Student: What is the target?

Tutor: It is an MSP domain-containing protein from Ascaridoidea, possibly a single domain of it.

Student: Here are the sequences.

Target: MYNTCPRDGLNYSMLTVVVLGTFAASGGKQLRKVFNNGFSRLAIKVKTTNNELYRTRPIYAFIEGGKDISLEILRLPGPPHKDKLLIQFAEVPHEETDAQGPFNAGAQQGECAISLDAV

Starting minibinder, 74 residues: NNQRNEILSIETVEEIEELLKESNELYREYGKKYGPKLSKRMKKLYKRLHKAPTAEELKKVIREMIATFKEELQ

Predicted complex (target, then binder):
Amino acid sequence: MYNTCPRDGLNYSMLTVVVLGTFAASGGKQLRKVFNNGFSRLAIKVKTTNNELYRTRPIYAFIEGGKDISLEILRLPGPPHKDKLLIQFAEVPHEETDAQGPFNAGAQQGECAISLDAV
Amino acid sequence: NNQRNEILSIETVEEIEELLKESNELYREYGKKYGPKLSKRMKKLYKRLHKAPTAEELKKVIREMIATFKEELQ
Repeated sequence: MYNTCPRDGLNYSMLTVVVLGTFAASGGKQLRKVFNNGFSRLAIKVKTTNNELYRTRPIYAFIEGGKDISLEILRLPGPPHKDKLLIQFAEVPHEETDAQGPFNAGAQQGECAISLDAV
Repeated sequence: NNQRNEILSIETVEEIEELLKESNELYREYGKKYGPKLSKRMKKLYKRLHKAPTAEELKKVIREMIATFKEELQ
């Protein structure tokens, strides 16, 4: 599964995330990439709708314009459930040193959602 | 919700990732030369990228983006 997500108020892609289709309900790990398709530096916050079964690394990060980072998604063993991965993002200046700070202040310029399904 | 629910093989995922990396490398080079503002052609391709309903269309759009950046950098 994949998603391409614009900044709020725009109709073109800024962030792209790709995830394999499903996890095993017995658990599993995916190592995927999150792409900043824009020119501006982004801060990101990675969330799930089920923090008991899913762990991600990193939770907060910077992605430079035209760059990508690795995202680890780990599912712990548990019953099948339909969940989502959510990536909030906001443009940040080059001087920013704290990827968490913008989100503590309530910044959000877009959000990317992708299904996390298990069988 | 703009998610595409197509189940992707690991080969398809890796191909998409390689294409995106190449396109982004060209955009960085483009930005050094012309700044961050996309041409009309590139804006249309980025809109198609956002609306791509399948992995095949996604790959096609990214290949077109790569070709277009190369033309514009000449």

Where does the binder sit?

Tutor: Across strands and loops that include the target's M1 to T4, N11 to L20, R32 to F39, G65 to D68 and the region around S115. Structures and outcomes alike are computed, with a model's predictions standing in for experiments. Each variant is compared with the incumbent, the best design so far.

Student: The first replacement is K21E, in the binder's first helix. K21 sits near the target's K33, another positive charge.

Tutor: Predicted binding is improved, and this becomes the incumbent. E21 forms a salt bridge with target K33 and rests against F35, though it also nears the negative D68. Relieving the close encounter between lysines probably helps.

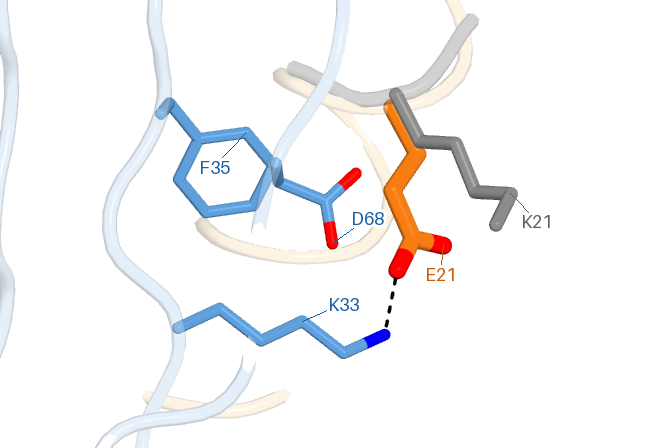
K21E beside target K33, F35 and D68, with the old side chain gray, the new one orange and target residues blue. Dashes in these pictures mark polar contacts in a single prediction; the text goes by what most predictions agree on, which may be fewer bonds.

Student: What about Y27S, further along that helix? The tyrosine lies against target N37, G38 and F39.

Tutor: It improves predicted binding and is carried forward. S27 only grazes target F39 and G66, while binder L38 now meets F39. Perhaps the aromatic ring fits awkwardly against this loop, and removing it lets neighbors settle.

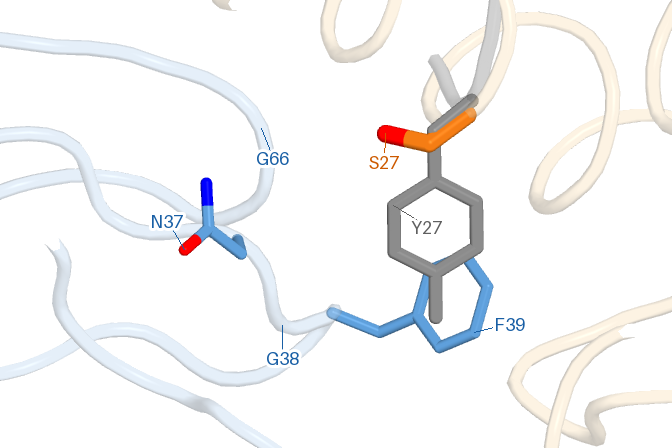
Y27S near target N37, G38, F39 and G66.

Student: And V13A/L49M? V13, in the first helix, contacts target V18, L20 and R32. L49, in the second, touches target S13 and makes a backbone hydrogen bond to T4.

Tutor: Predicted binding is unchanged, so the incumbent stays. A13 hardly reaches the valine's partners, M49 skims target T4, S13 and N37, and binder L8 gains contact with target Y2. Neither original side chain seems essential.

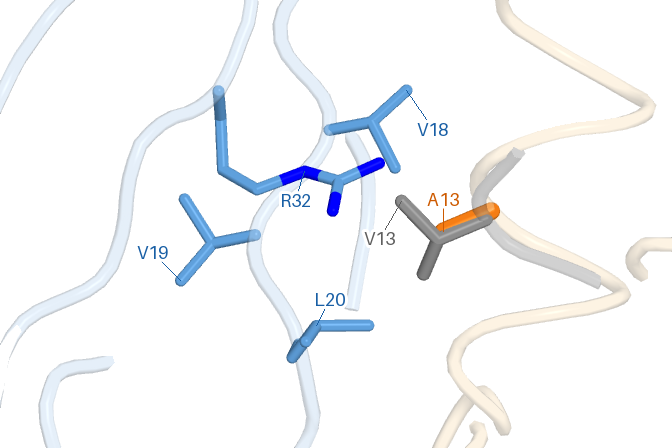
V13A with target V18, V19, L20 and R32.

Student: Next is K37R/L49F, replacing that leucine and a loop lysine that just brushes target F39.

Tutor: Again predicted binding is unchanged. R37 remains peripheral, and F49 lies against target T4, S13, T16 and N37. Binder E6 loses its backbone bond to target M1. The broader contact brings no net gain.

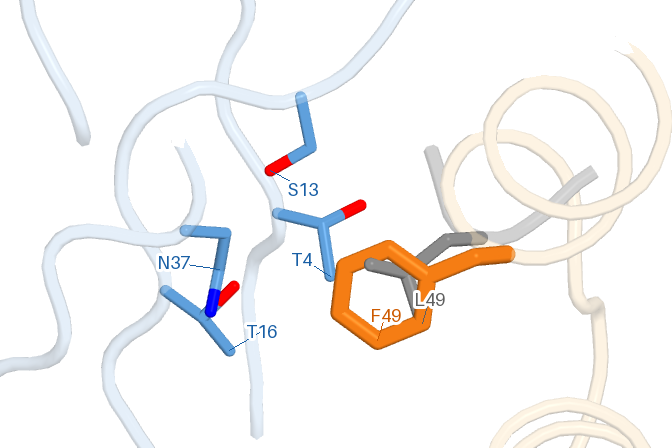
L49F among target T4, S13, T16 and N37.

Student: What does R28G do? This first-helix arginine hydrogen-bonds to the backbone of target G66 and lies along G66 and K67, despite the lysine's like charge.

Tutor: Predicted binding is greatly reduced. G28 has no lasting contact with the target. Arginine's reach and hydrogen bond probably outweigh the repulsion, and glycine may also loosen the helix.

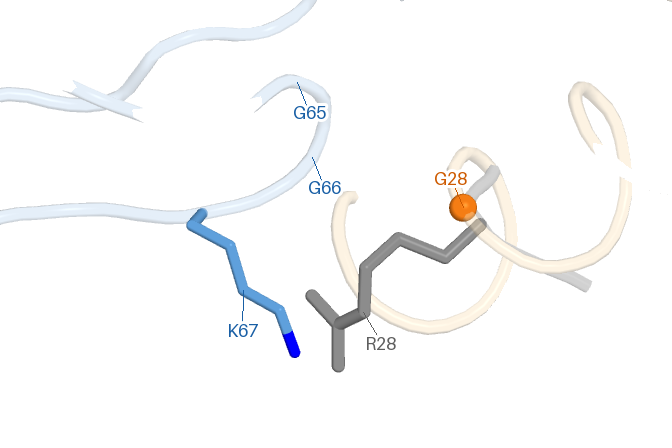
R28G beside target G65, G66 and K67.

Student: Suppose L49F comes alone, replacing the leucine beside target T4 and S13?

Tutor: That leaves predicted binding unchanged. The ring again meets target T4, S13, T16 and N37. Binder N24 gains a hydrogen bond to target N37, while binder Y46 stops resting against it. There seems to be room for bulk here, but no reward.

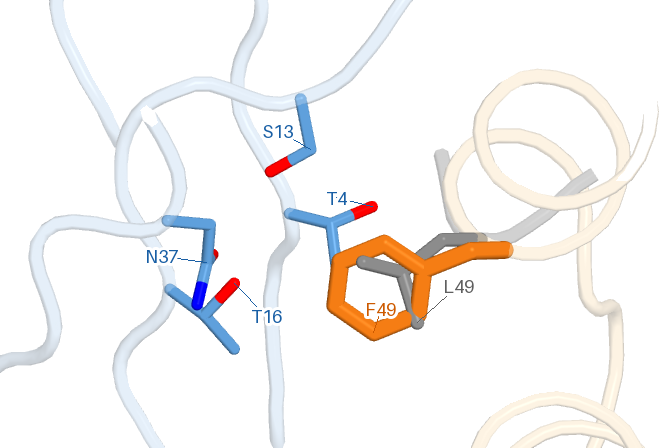
L49F with target T4, S13, T16 and N37.

Student: Then E21R/A52S? E21 pairs with target K33 and touches F35. A52, in a loop, makes a backbone hydrogen bond to target Y2.

Tutor: Predicted binding is unchanged, and the incumbent stays. S52 keeps the backbone bond, while R21 only skims target F35 and D68. The salt bridge is therefore dispensable in this combination. Arginine may avoid the original lysine's trouble by keeping clear of K33.

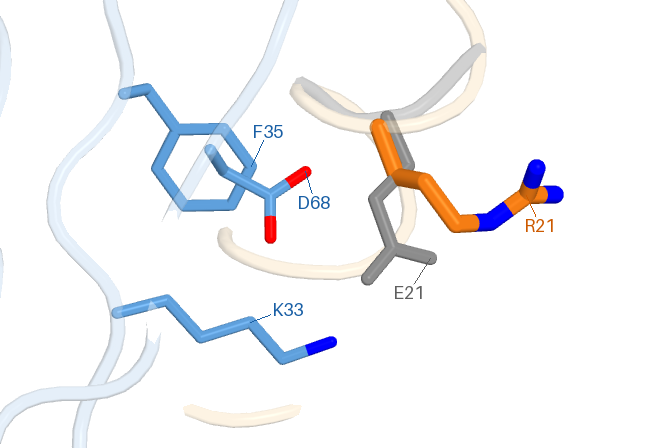
E21R near target K33, F35 and D68.

Student: T54S is in the same loop. The threonine also makes a backbone hydrogen bond to target Y2.

Tutor: For this variant, predicted binding is unchanged. Serine preserves the bond, as expected for a main-chain contact, so threonine's methyl group appears to add little.

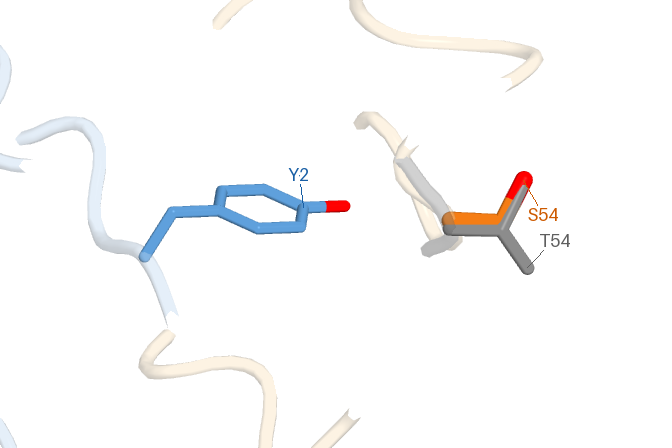
T54S beside target Y2.

Student: How about I10R? This isoleucine, early in the first helix, rests on target L20.

Tutor: Predicted binding is unchanged here too. R10 gives up that hydrophobic contact and approaches the positive R32 of the target. Both look unfavorable, so the contacts don't explain the tolerance.

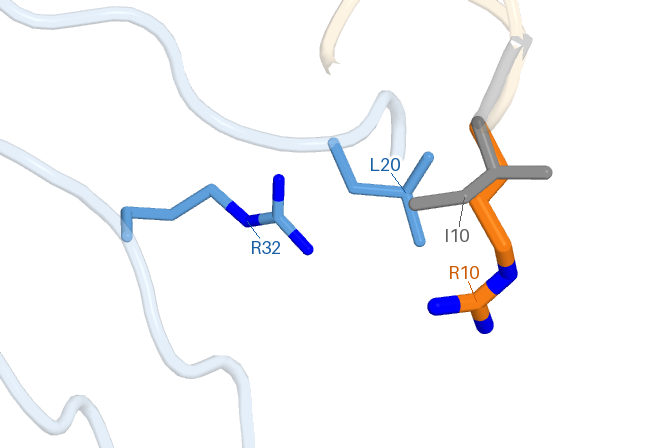
I10R with target L20 and R32.

Student: Now R4M/L58I. R4, in the N-terminal loop, and L58, in the third helix, both touch target Y2, and R4 also pairs with its backbone.

Tutor: Together they sharply reduce predicted binding. Both new residues still touch Y2, but the backbone pairing goes, and binder Q3 loses target I114 and S115. The arrangement around the target's N-terminal strand may be disturbed, though neither replacement can be singled out.

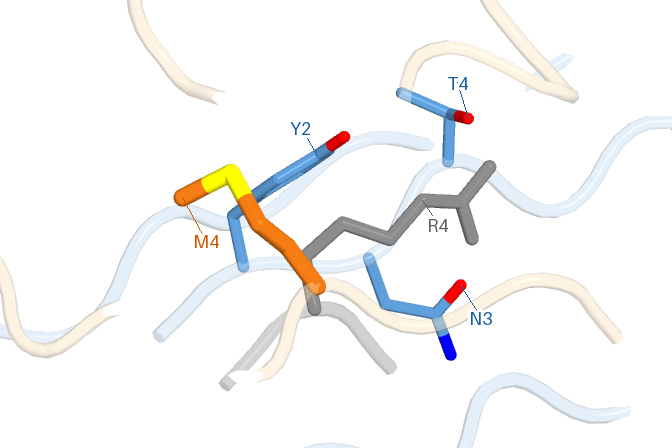
R4M alongside target Y2, N3 and T4.

Student: E21D/R28K keeps both charges. E21 bridges to target K33, and R28 bonds to the backbone of target G66.

Tutor: Predicted binding is severely reduced, and the model cannot place the binder with confidence. Aspartate is shorter than glutamate, and lysine lacks arginine's flat hydrogen-bonding head. Either could matter, so preserving charge is evidently not enough.

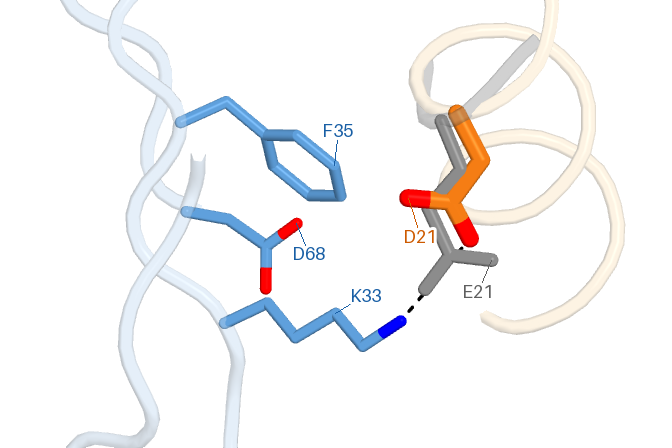
E21D with target K33, F35 and D68.

Student: What follows from E17I? This first-helix glutamate lies against target K33 and F35.

Tutor: Predicted binding is reduced. I17 keeps those neighbors, but binder I10 loses target L20, and binder V13 loses target V18 and R32. A branched, uncharged side chain may suit this basic patch poorly and shift the helix's start.

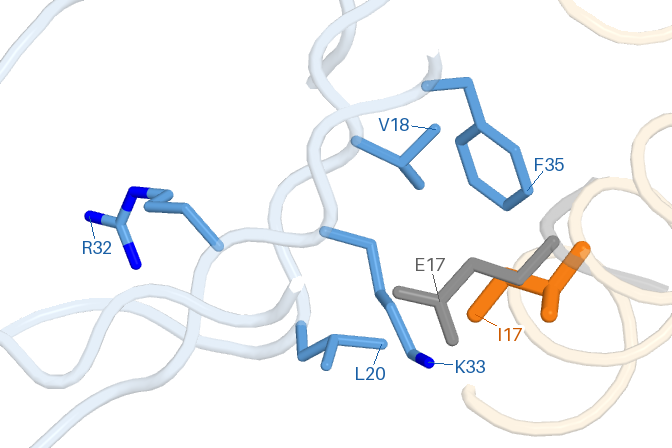
E17I with target V18, L20, R32, K33 and F35.

Student: And N1Q/L49D? Binder N1 grazes target K84 and A113, while L49 adjoins target T4 and S13.

Tutor: The pair reduces predicted binding substantially. Neither new residue holds a contact with the target. Since methionine and phenylalanine are tolerated at 49, I suspect the cost of putting a charge in a hydrophobic position, but N1Q is not ruled out.

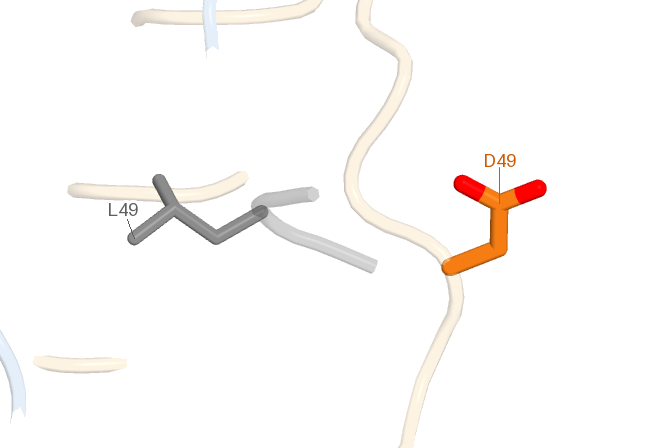
L49D with the earlier binder overlaid on the new pose, and no target residue near enough to be drawn.

Student: Q3N shortens a residue in the N-terminal loop. The glutamine touches target N3, I114 and S115 and hydrogen-bonds to S115.

Tutor: Predicted binding is unchanged. The asparagine makes no persistent contact, and binder R4 loses its backbone pairing with target Y2. These contacts seem expendable, so their loss alone probably doesn't explain the R4M/L58I result.

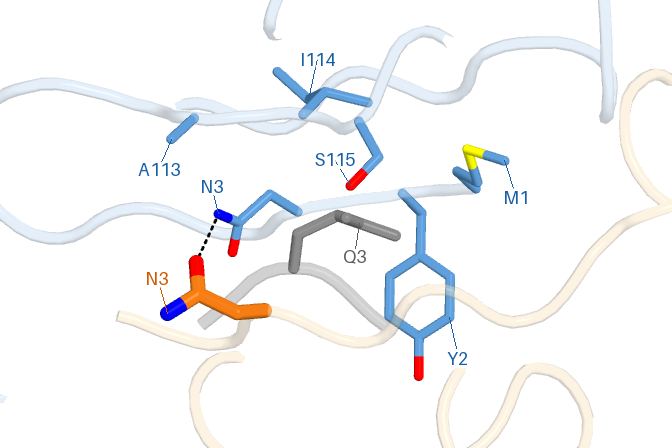
Q3N near target M1, Y2, N3, A113, I114 and S115.

Student: What about N24Y? The asparagine, midway along the first helix, hydrogen-bonds to the backbone of target N36 and touches G66.

Tutor: There is a large reduction in predicted binding. Y24 contacts target F35, G66, K67 and D68, hydrogen-bonding to D68. However, the N36 bond goes, binder R28 loses its bond to target G66, and binder P36 leaves target F39. The ring probably wedges into a space suited to a small polar residue.

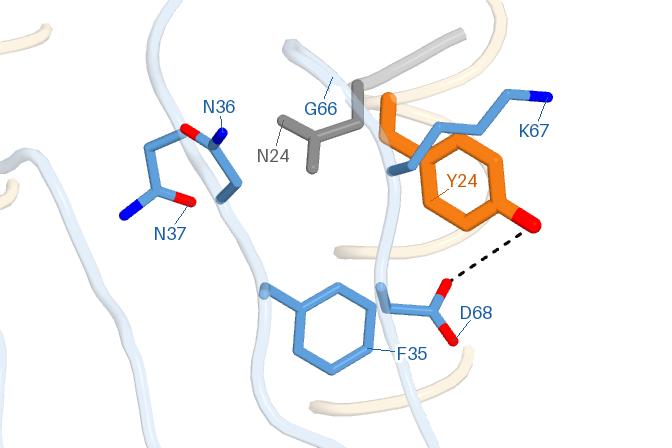
N24Y amid target F35, N36, N37, G66, K67 and D68.

Student: Next comes V13A/S27L. V13 contacts target V18, L20 and R32, while S27 lightly touches target F39 and G66.

Tutor: Predicted binding is improved, giving a new incumbent. A13 has little contact, L27 nestles against target G38 and F39, and binder L8 meets target Y2. Leucine may supply hydrophobic contact without tyrosine's awkward ring. V13A has appeared in an unchanged variant, which points toward S27L, but neither is tested alone.

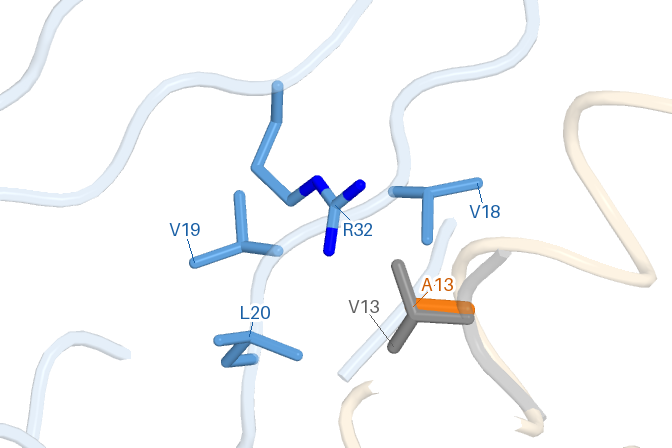
V13A beside target V18, V19, L20 and R32.

Student: And L58Q, replacing the third-helix leucine against target Y2?

Tutor: This reduces predicted binding, so the incumbent stays. Q58 still touches Y2, but binder L8 loses its contact there, binder R4 loses its backbone pairing, and binder Q3 leaves target N3. A polar amide probably supports this cluster less well than leucine.

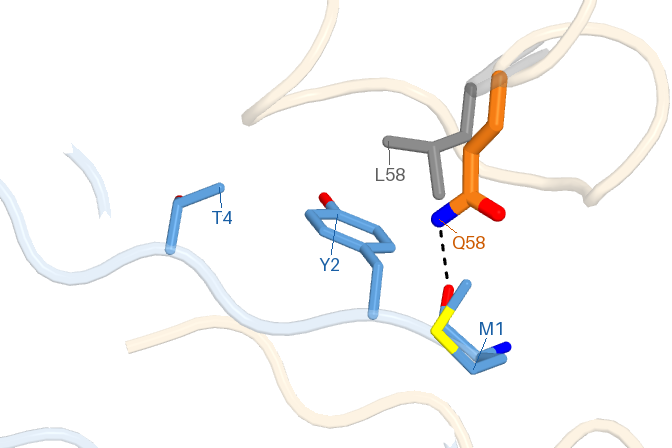
L58Q with target M1, Y2 and T4.

Student: Which design is best overall?

Tutor: The one carrying V13A, K21E and Y27L relative to the start. Its predicted binding is greatly improved, and its interface is modelled with confidence.

Final sequence: NNQRNEILSIETAEEIEELLEESNELLREYGKKYGPKLSKRMKKLYKRLHKAPTAEELKKVIREMIATFKEELQ

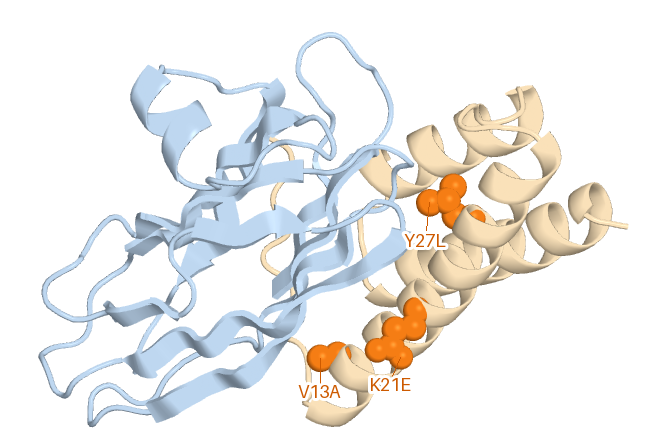
The whole final complex, with the target pale blue, the binder pale orange and side chains that differ from the start as orange spheres.

Student: So what does this target want from a binder?

Tutor: The predictions favor a first helix that follows the target's strand and loops closely. Binder E17 and E21 face the basic R32 and K33, although the charge at 21 is negotiable. A small polar N24 and a long R28 reach the target's backbone at N36 and G66, and an aliphatic L27 covers target G38 and F39.

Around the target's N-terminal strand, they favor leucine at binder 58 against Y2, probably a hydrophobic residue at 49, and backbone hydrogen bonds from 50, 52 and 54. Binder positions 3, 10, 13, 37, 52 and 54 tolerate the side chains tried.

They argue against isoleucine at 17, lysine at 21, tyrosine at 24 or 27, glycine at 28 and glutamine at 58, and against the pairs R4M/L58I, E21D/R28K and N1Q/L49D. Added contact is a poor guide when a larger side chain displaces its neighbors' hydrogen bonds.